# Tuning an antibody against an ISAs1 family transposase

The target is an ISAs1 family transposase from Cyanophyceae, possibly a single domain: MVKSGNDYLAALKGNQPNLFKDVQKNFKPEFTFKQINKGHGRIEKRHVSICQNLDSIRPWPGLTTLIQVKSERQVFTHNVIEVTTETRYYISSLS

The starting antibody Fv, with heavy (HC) and light (LC) chains each numbered sequentially: VH: QVQLQQPGAELVKPGASVKLSCKASGYTSTRYNINWVKQRPGQGLEWIGNIISVLDTIHYNEKFKNKATLTVDTSSSTAYMQLSSLTSDDSAVYYCANLYNGIWYWGQGTLVTVSA VL: DIVMTQAAPSVPVTPGESVSISCRSSKSLVHFNGDILLYWFLQRPGQSPQLLIYRVSERFSGVPDRFSGSGSGTAFTLRISRVEAEDVGVYYCLQNQDENPTFGAGTKLELK

Computed backbone of the complex, before any changes:
Amino acid sequence: MVKSGNDYLAALKGNQPNLFKDVQKNFKPEFTFKQINKGHGRIEKRHVSICQNLDSIRPWPGLTTLIQVKSERQVFTHNVIEVTTETRYYISSLS
Amino acid sequence: QVQLQQPGAELVKPGASVKLSCKASGYTSTRYNINWVKQRPGQGLEWIGNIISVLDTIHYNEKFKNKATLTVDTSSSTAYMQLSSLTSDDSAVYYCANLYNGIWYWGQGTLVTVSA
Amino acid sequence: DIVMTQAAPSVPVTPGESVSISCRSSKSLVHFNGDILLYWFLQRPGQSPQLLIYRVSERFSGVPDRFSGSGSGTAFTLRISRVEAEDVGVYYCLQNQDENPTFGAGTKLELK
Repeated sequence: MVKSGNDYLAALKGNQPNLFKDVQKNFKPEFTFKQINKGHGRIEKRHVSICQNLDSIRPWPGLTTLIQVKSERQVFTHNVIEVTTETRYYISSLS
Repeated sequence: QVQLQQPGAELVKPGASVKLSCKASGYTSTRYNINWVKQRPGQGLEWIGNIISVLDTIHYNEKFKNKATLTVDTSSSTAYMQLSSLTSDDSAVYYCANLYNGIWYWGQGTLVTVSA
Repeated sequence: DIVMTQAAPSVPVTPGESVSISCRSSKSLVHFNGDILLYWFLQRPGQSPQLLIYRVSERFSGVPDRFSGSGSGTAFTLRISRVEAEDVGVYYCLQNQDENPTFGAGTKLELK
């Protein structure tokens, strides 16, 4: 968890399972952008979405913004492409 | 919610630069997604780029990457777009819009006229 | 970039009639979680755009219920039932699914 004064930006994991479930179920993207990182036999694509609609999200101290990062990683080895995907959620108090 | 105030018009010469302002009035917030949109006379809408405060990121449409520079002065709640090396193709109305909670809140637009 | 096509540049209508305005995307607008970031705006003469519909079918606060949105994949429709004189203007669709939001070219609603 990263704090700046009274603000935070923190990864949401199994450590807050009920909040995590609320966010997974109710995330409504408002804007999405992607980042592509290539090099050394790897391609990483990230789709980053933000959501400021907290309807159906349990009250949480200072919470203002939800962030979703969907990552796709392609690794090229010996003419084989290995693809993995991962979705992470972050919560933020930035206002 | 947040009202965005833009000056009505700017008259500028070819080759010059102009810095357009977009001031938030009423409720002041450090959370913003300020978008800039170009509309040439009698034509459609074209997205230029945005600044997203929560991520501290700036994104540009590649078409405008060498034309527009986006900044925000948080102390005055004012977003800026600087347009450089102006030509007649830059004559247009330029809107700012805040995308908040899934809603686009538009300013009134600034008419930029590039005239020799 | 995703190209948004509004095939009809204008649509004439008699007050009281219903009209549909089409918007087609060059790529399917399927997002994870099932959300589709597709908007409709009205721009009246001399004014900035105003939001009518977001997420395909959600009416913005204060927008009359005679405006409705529908669609999925690559095909989207704005329907205006019982058109009124105040509905005159240019209607734009916008997608915000990809990094660069892109607008359709607009469809002008004109009274006969």

All structures and binding effects here are a prediction model's presumably sensible guesses, not measurements.

## 1. What does HC Y100N do?

HC Y100, in CDR-H3, rests against target Q52. Swapping it for asparagine leaves predicted binding about the same, so the starting design remains the current lead. The smaller side chain only grazes target E30 and Q52, suggesting that the ring is dispensable, although a new salt bridge between LC E99 and target K34 may compensate.

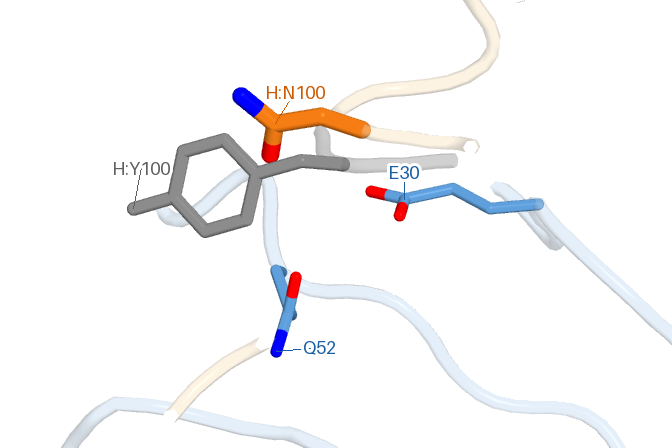
HC Y100N near target E30 and Q52, with the old side chain gray, the new one orange and target residues blue. Dashes in these pictures mark polar contacts in a single prediction; the text goes by what most predictions agree on, which may be fewer bonds.

## 2. How do HC S29H and LC R55Q fare?

HC S29, in CDR-H1, has no stable target contact, while LC R55, in CDR-L2, hydrogen-bonds to the backbone of target P29. The candidate is predicted to bind much like the current lead, which stays. Histidine finds no steady partner, and glutamine merely brushes target K28 and P29. The arginine's bond seems expendable in this setting.

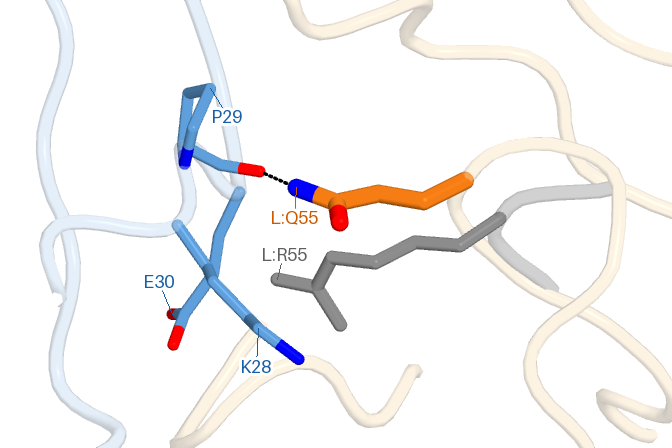
LC R55Q beside target K28, P29 and E30.

## 3. What happens with LC D35S and L37W?

Both original CDR-L1 residues lie against target P29. Replacing them is predicted to weaken binding severely, and the pair is dropped. No reliable binding arrangement emerges. Tryptophan may be too bulky beside the proline, but losing the aspartate could also matter.

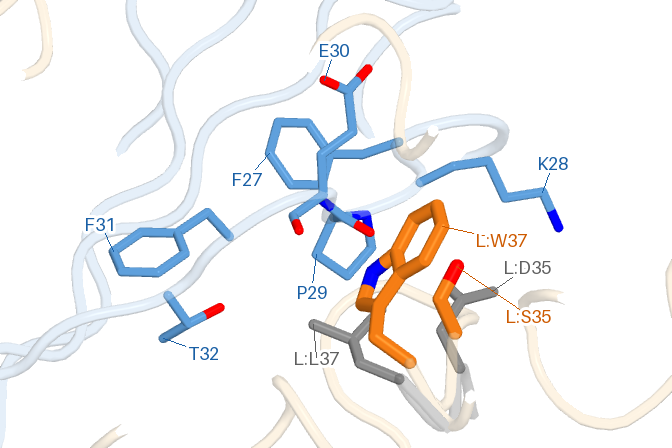
LC L37W and D35S with target F27 through T32.

## 4. Does HC V54L make a difference?

HC V54, in CDR-H2, nestles against target I50, T65 and L94. Leucine is predicted to diminish binding, so valine stays. The candidate cannot be placed with confidence; one possibility is that this largely hydrophobic patch fits a short, branched side chain better than a longer one.

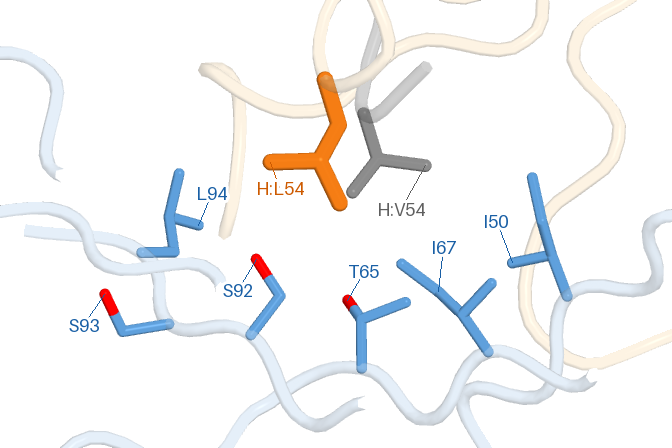
HC V54L with target I50, T65, I67 and L94.

## 5. What comes of HC R31S and Y32N?

In CDR-H1, HC R31 touches target T64, L94 and S95 and shares a backbone hydrogen bond with S95. HC Y32 has no steady partner. Together, the substitutions are predicted to boost binding, and this candidate becomes the current lead.

HC S31 lets go of the target, as does HC T30 of S95, while HC N32 meets target S95 and LC L37 picks up target E30. The contacts alone do not explain the gain, though shedding two large side chains may let the antibody settle differently.

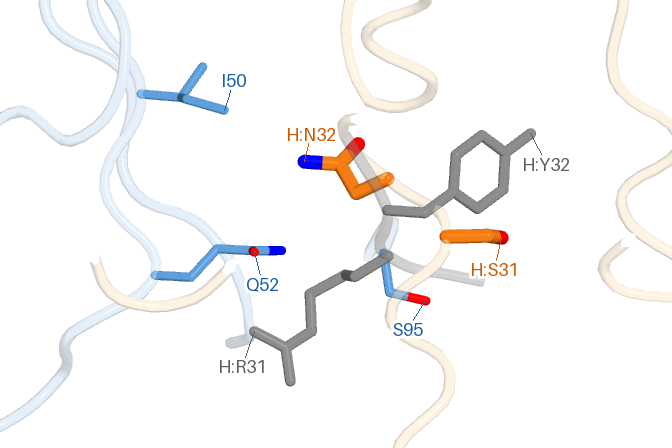
HC R31S and Y32N near target I50, Q52 and S95.

## 6. What is the effect of HC S53K?

HC S53, in CDR-H2, only skims target S95. Lysine is predicted to leave binding essentially unchanged and is not adopted. It skims the same residue, so its added length and charge apparently find little to engage.

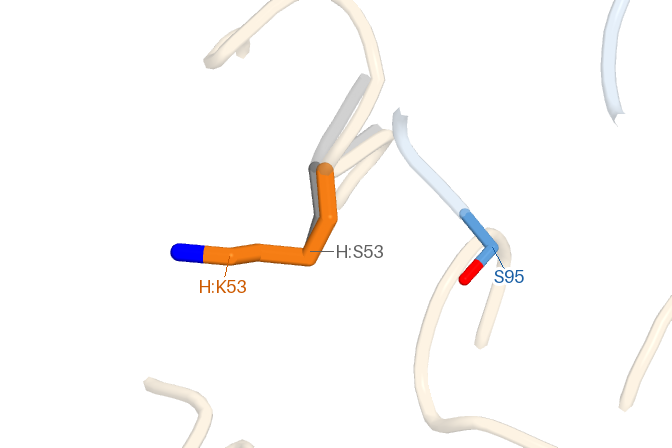
HC S53K beside target S95.

## 7. How about HC S53T with LC L37Y?

HC S53 lies at the fringe of target S95, and LC L37 now touches target P29 and E30. This pairing is predicted to weaken binding and is set aside.

Threonine and tyrosine form hydrogen bonds to the backbones of target S95 and P29, respectively. However, LC position 37 loses target E30, and HC L99 loses target F31. Polar groups must give up water to bond at an interface, so the new bonds may not repay the lost packing.

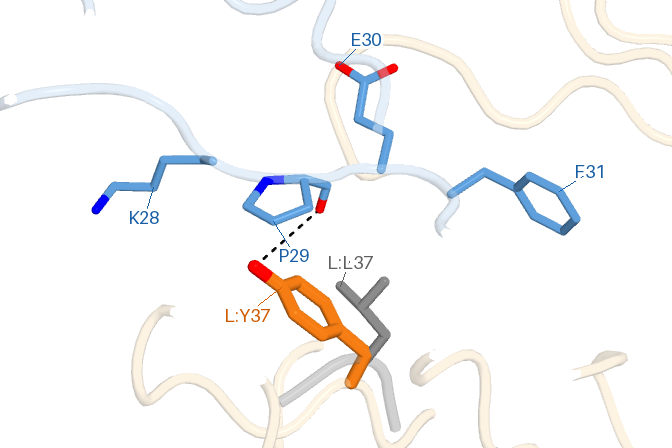
LC L37Y with target K28 through F31.

## 8. What do HC N32I and LC D98L change?

HC N32 contacts target S95, and LC D98, in CDR-L3, contacts target H47. Making both hydrophobic is predicted to diminish binding, so the current lead stands. Isoleucine meets target Q52 instead, leucine just grazes target T32, and HC I52 loses target I50. These sites may prefer polar residues, though the two effects cannot be separated.

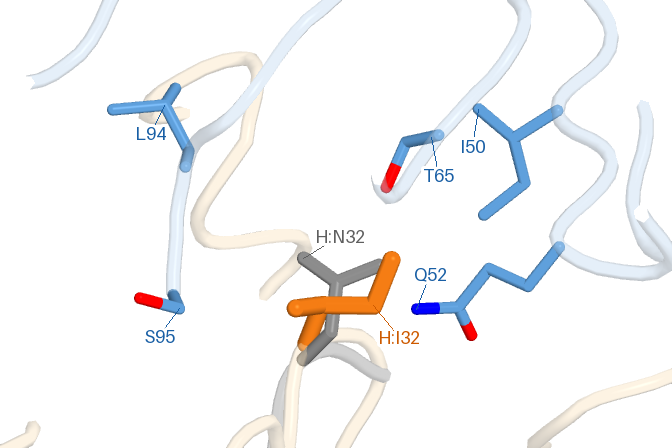
HC N32I near target I50, Q52 and S95.

## 9. Where do LC K27Y and N96R take the design?

LC K27, in CDR-L1, sits near another positive charge, target K34. LC N96, in CDR-L3, touches target F31 and hydrogen-bonds to the backbone of target E30. The substitutions are predicted to diminish binding sharply, and neither is kept.

The modelled complex is too uncertain to read. Removing a charge repulsion would ordinarily help, so suspicion falls on the long, charged arginine beside target F31, without proof.

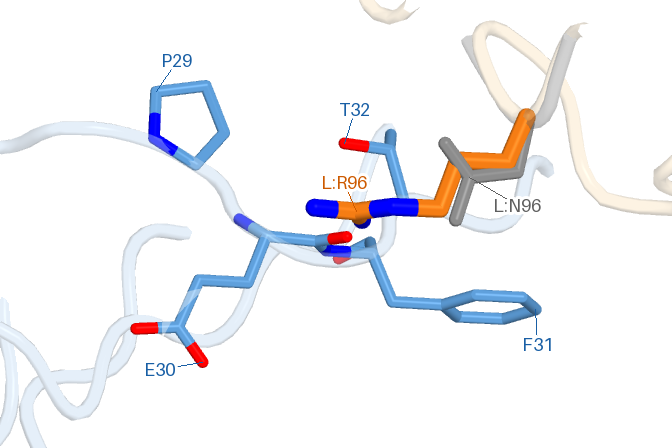
LC N96R with target P29 through T32.

## 10. How do HC L55I and L99Y play out?

HC L55, in CDR-H2, covers target F33, I50 and I67, while HC L99, in CDR-H3, leans on target F31. Both leucines stay, because replacing them is predicted to weaken binding greatly. With no trustworthy structure, the cause is open: either isoleucine's different branching or tyrosine's bulk could spoil a close hydrophobic fit.

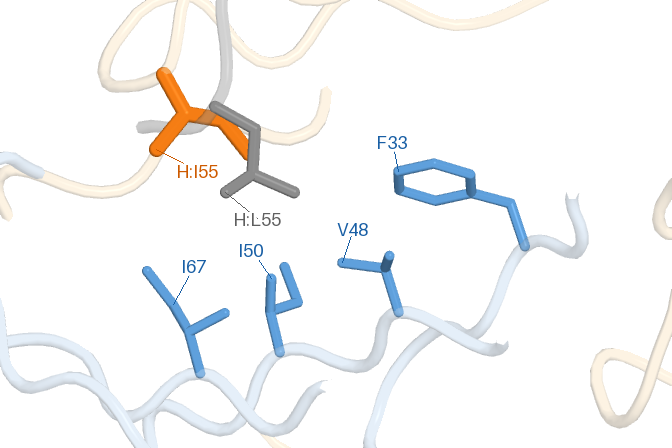
HC L55I with target F33, V48, I50 and I67.

## 11. Does HC S29Y matter?

In the current lead, HC S29 hydrogen-bonds to target S95, including its backbone. Predicted binding holds steady with tyrosine, and serine is retained. The ring makes no lasting contact, which suggests that those bonds contribute little, perhaps because water can replace them.

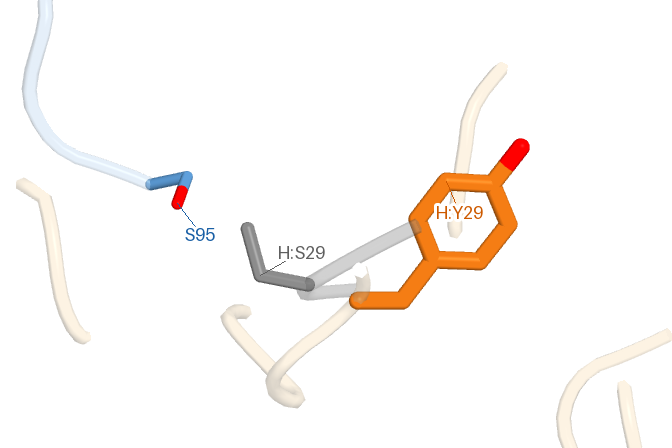
HC S29Y beside target S95.

## 12. What follows from HC N101T?

HC N101, in CDR-H3, touches target N53 and uses its backbone to hydrogen-bond to target E30. Threonine is predicted to strengthen binding and joins the current lead.

It preserves both interactions and adds packing against target Q52, while LC R55 gains contact with target K28. The compact, branched side chain may fit this loop better, outweighing packing lost at HC I52 and LC L37.

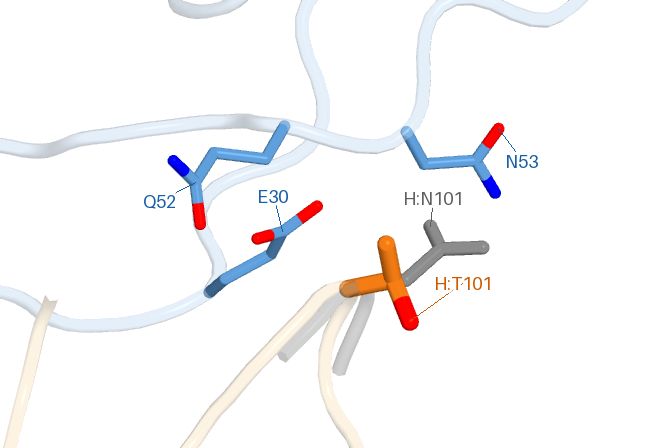
HC N101T with target E30, Q52 and N53.

## 13. What about HC Y100S with LC P101Y?

HC Y100 rests on target Q52, and LC P101, in CDR-L3, on target F31. The combination is predicted to weaken binding and goes no further.

Both new side chains make only glancing contacts, and HC L55 and T101 lose target I67 and N53, respectively. Since HC Y100N was tolerated earlier, the LC tyrosine is the likelier cause, though it is not tested alone.

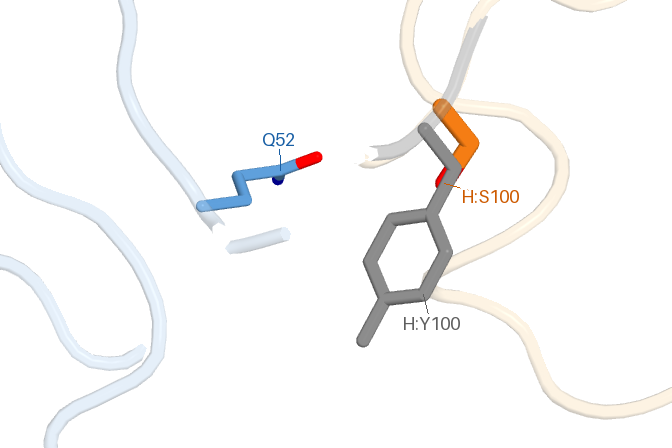
HC Y100S beside target Q52.

## 14. How does HC N50D compare?

HC N50, in CDR-H2, also touches target F31. Aspartate is predicted to diminish binding, so asparagine remains. The new residue has no stable contact, and LC P101 loses target F31 too. Because the two side chains are similar in size, the likely problem is a negative charge beside a nonpolar ring.

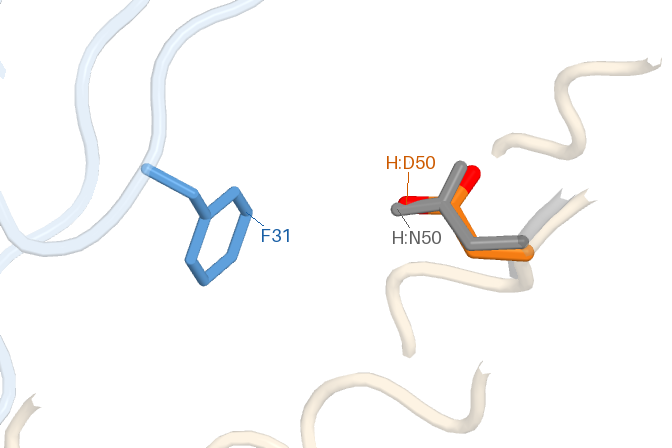
HC N50D beside target F31.

## 15. What results from HC G102A and LC P101L?

HC G102, in CDR-H3, hardly reaches target E30, while LC P101 sits against target F31. The pair is predicted to boost binding, and both enter the current lead.

Alanine now packs against target E30, leucine maintains the F31 contact, and LC L37 regains target E30. Modest additions of nonpolar bulk may fill gaps here, although neither substitution can be credited alone.

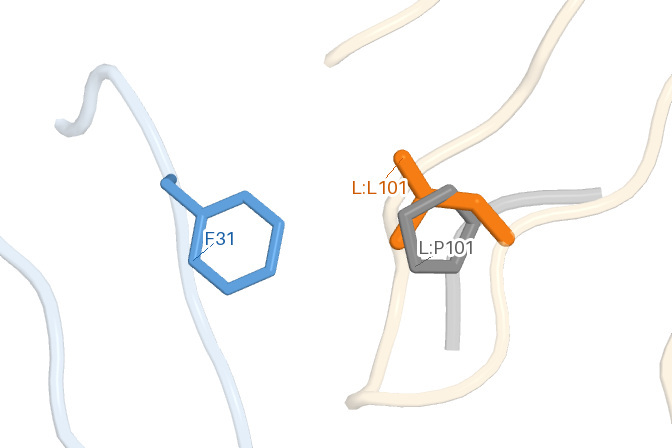
LC P101L beside target F31.

## 16. What do LC R55T and L101F do?

LC R55 now hydrogen-bonds to the backbones of target K28 and P29, and lies against K28 despite their like charges. LC L101 touches target F31. These substitutions are predicted to weaken binding dramatically and are discarded.

Threonine has no steady contact, whereas phenylalanine still meets target F31. Losing the arginine's bonds may hurt, but glutamine was tolerated there in an earlier design. The ring could also be responsible, since both candidates with an aromatic residue at LC 101 fare poorly.

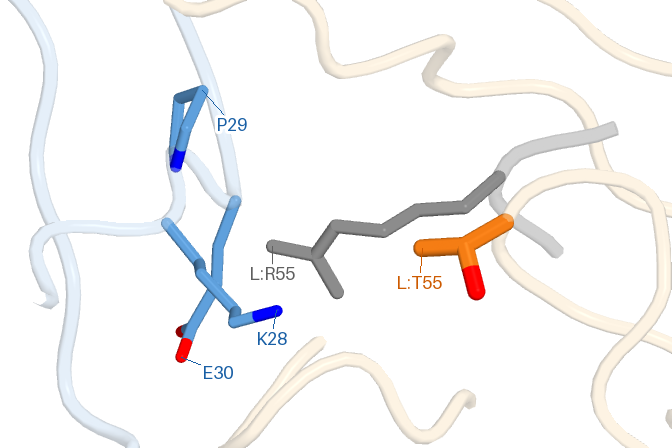
LC R55T beside target K28, P29 and E30.

## What does this target want from a binder?

The best design is candidate 15, carrying HC R31S, Y32N, N101T and G102A plus LC P101L: VH: QVQLQQPGAELVKPGASVKLSCKASGYTSTSNNINWVKQRPGQGLEWIGNIISVLDTIHYNEKFKNKATLTVDTSSSTAYMQLSSLTSDDSAVYYCANLYTAIWYWGQGTLVTVSA VL: DIVMTQAAPSVPVTPGESVSISCRSSKSLVHFNGDILLYWFLQRPGQSPQLLIYRVSERFSGVPDRFSGSGSGTAFTLRISRVEAEDVGVYYCLQNQDENLTFGAGTKLELK

Together, these substitutions are predicted to strengthen binding greatly over the start, with moderate confidence in the modelled interface.

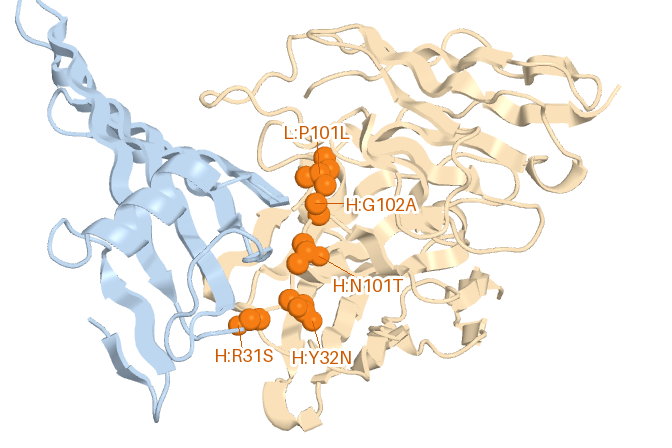
The final complex, with the target pale blue, the antibody pale orange and substituted side chains as orange spheres.

The predictions favor closely fitted aliphatic side chains on the target's hydrophobic face. HC I52, V54 and L55 cover the patch around target F33, I50, I67 and L94, while HC L99 and LC L101 meet target F31 alongside the neutral HC N50 and LC N96.

Along target K28 to T32, they favor packing from LC L37, with LC Y39, R55 and N96 hydrogen-bonding to the target backbone. Compact residues suit HC 101 and 102, near target E30, Q52 and N53, and a small polar pair suits HC 31 and 32. HC 29, 53 and 100 appear more forgiving.

The predictions argue against charge beside target F31 and extra length at HC 54. More tentatively, since the evidence comes from paired substitutions, they disfavor aromatic rings at LC 37, LC 101 and HC 99, and trading packing for extra hydrogen bonds.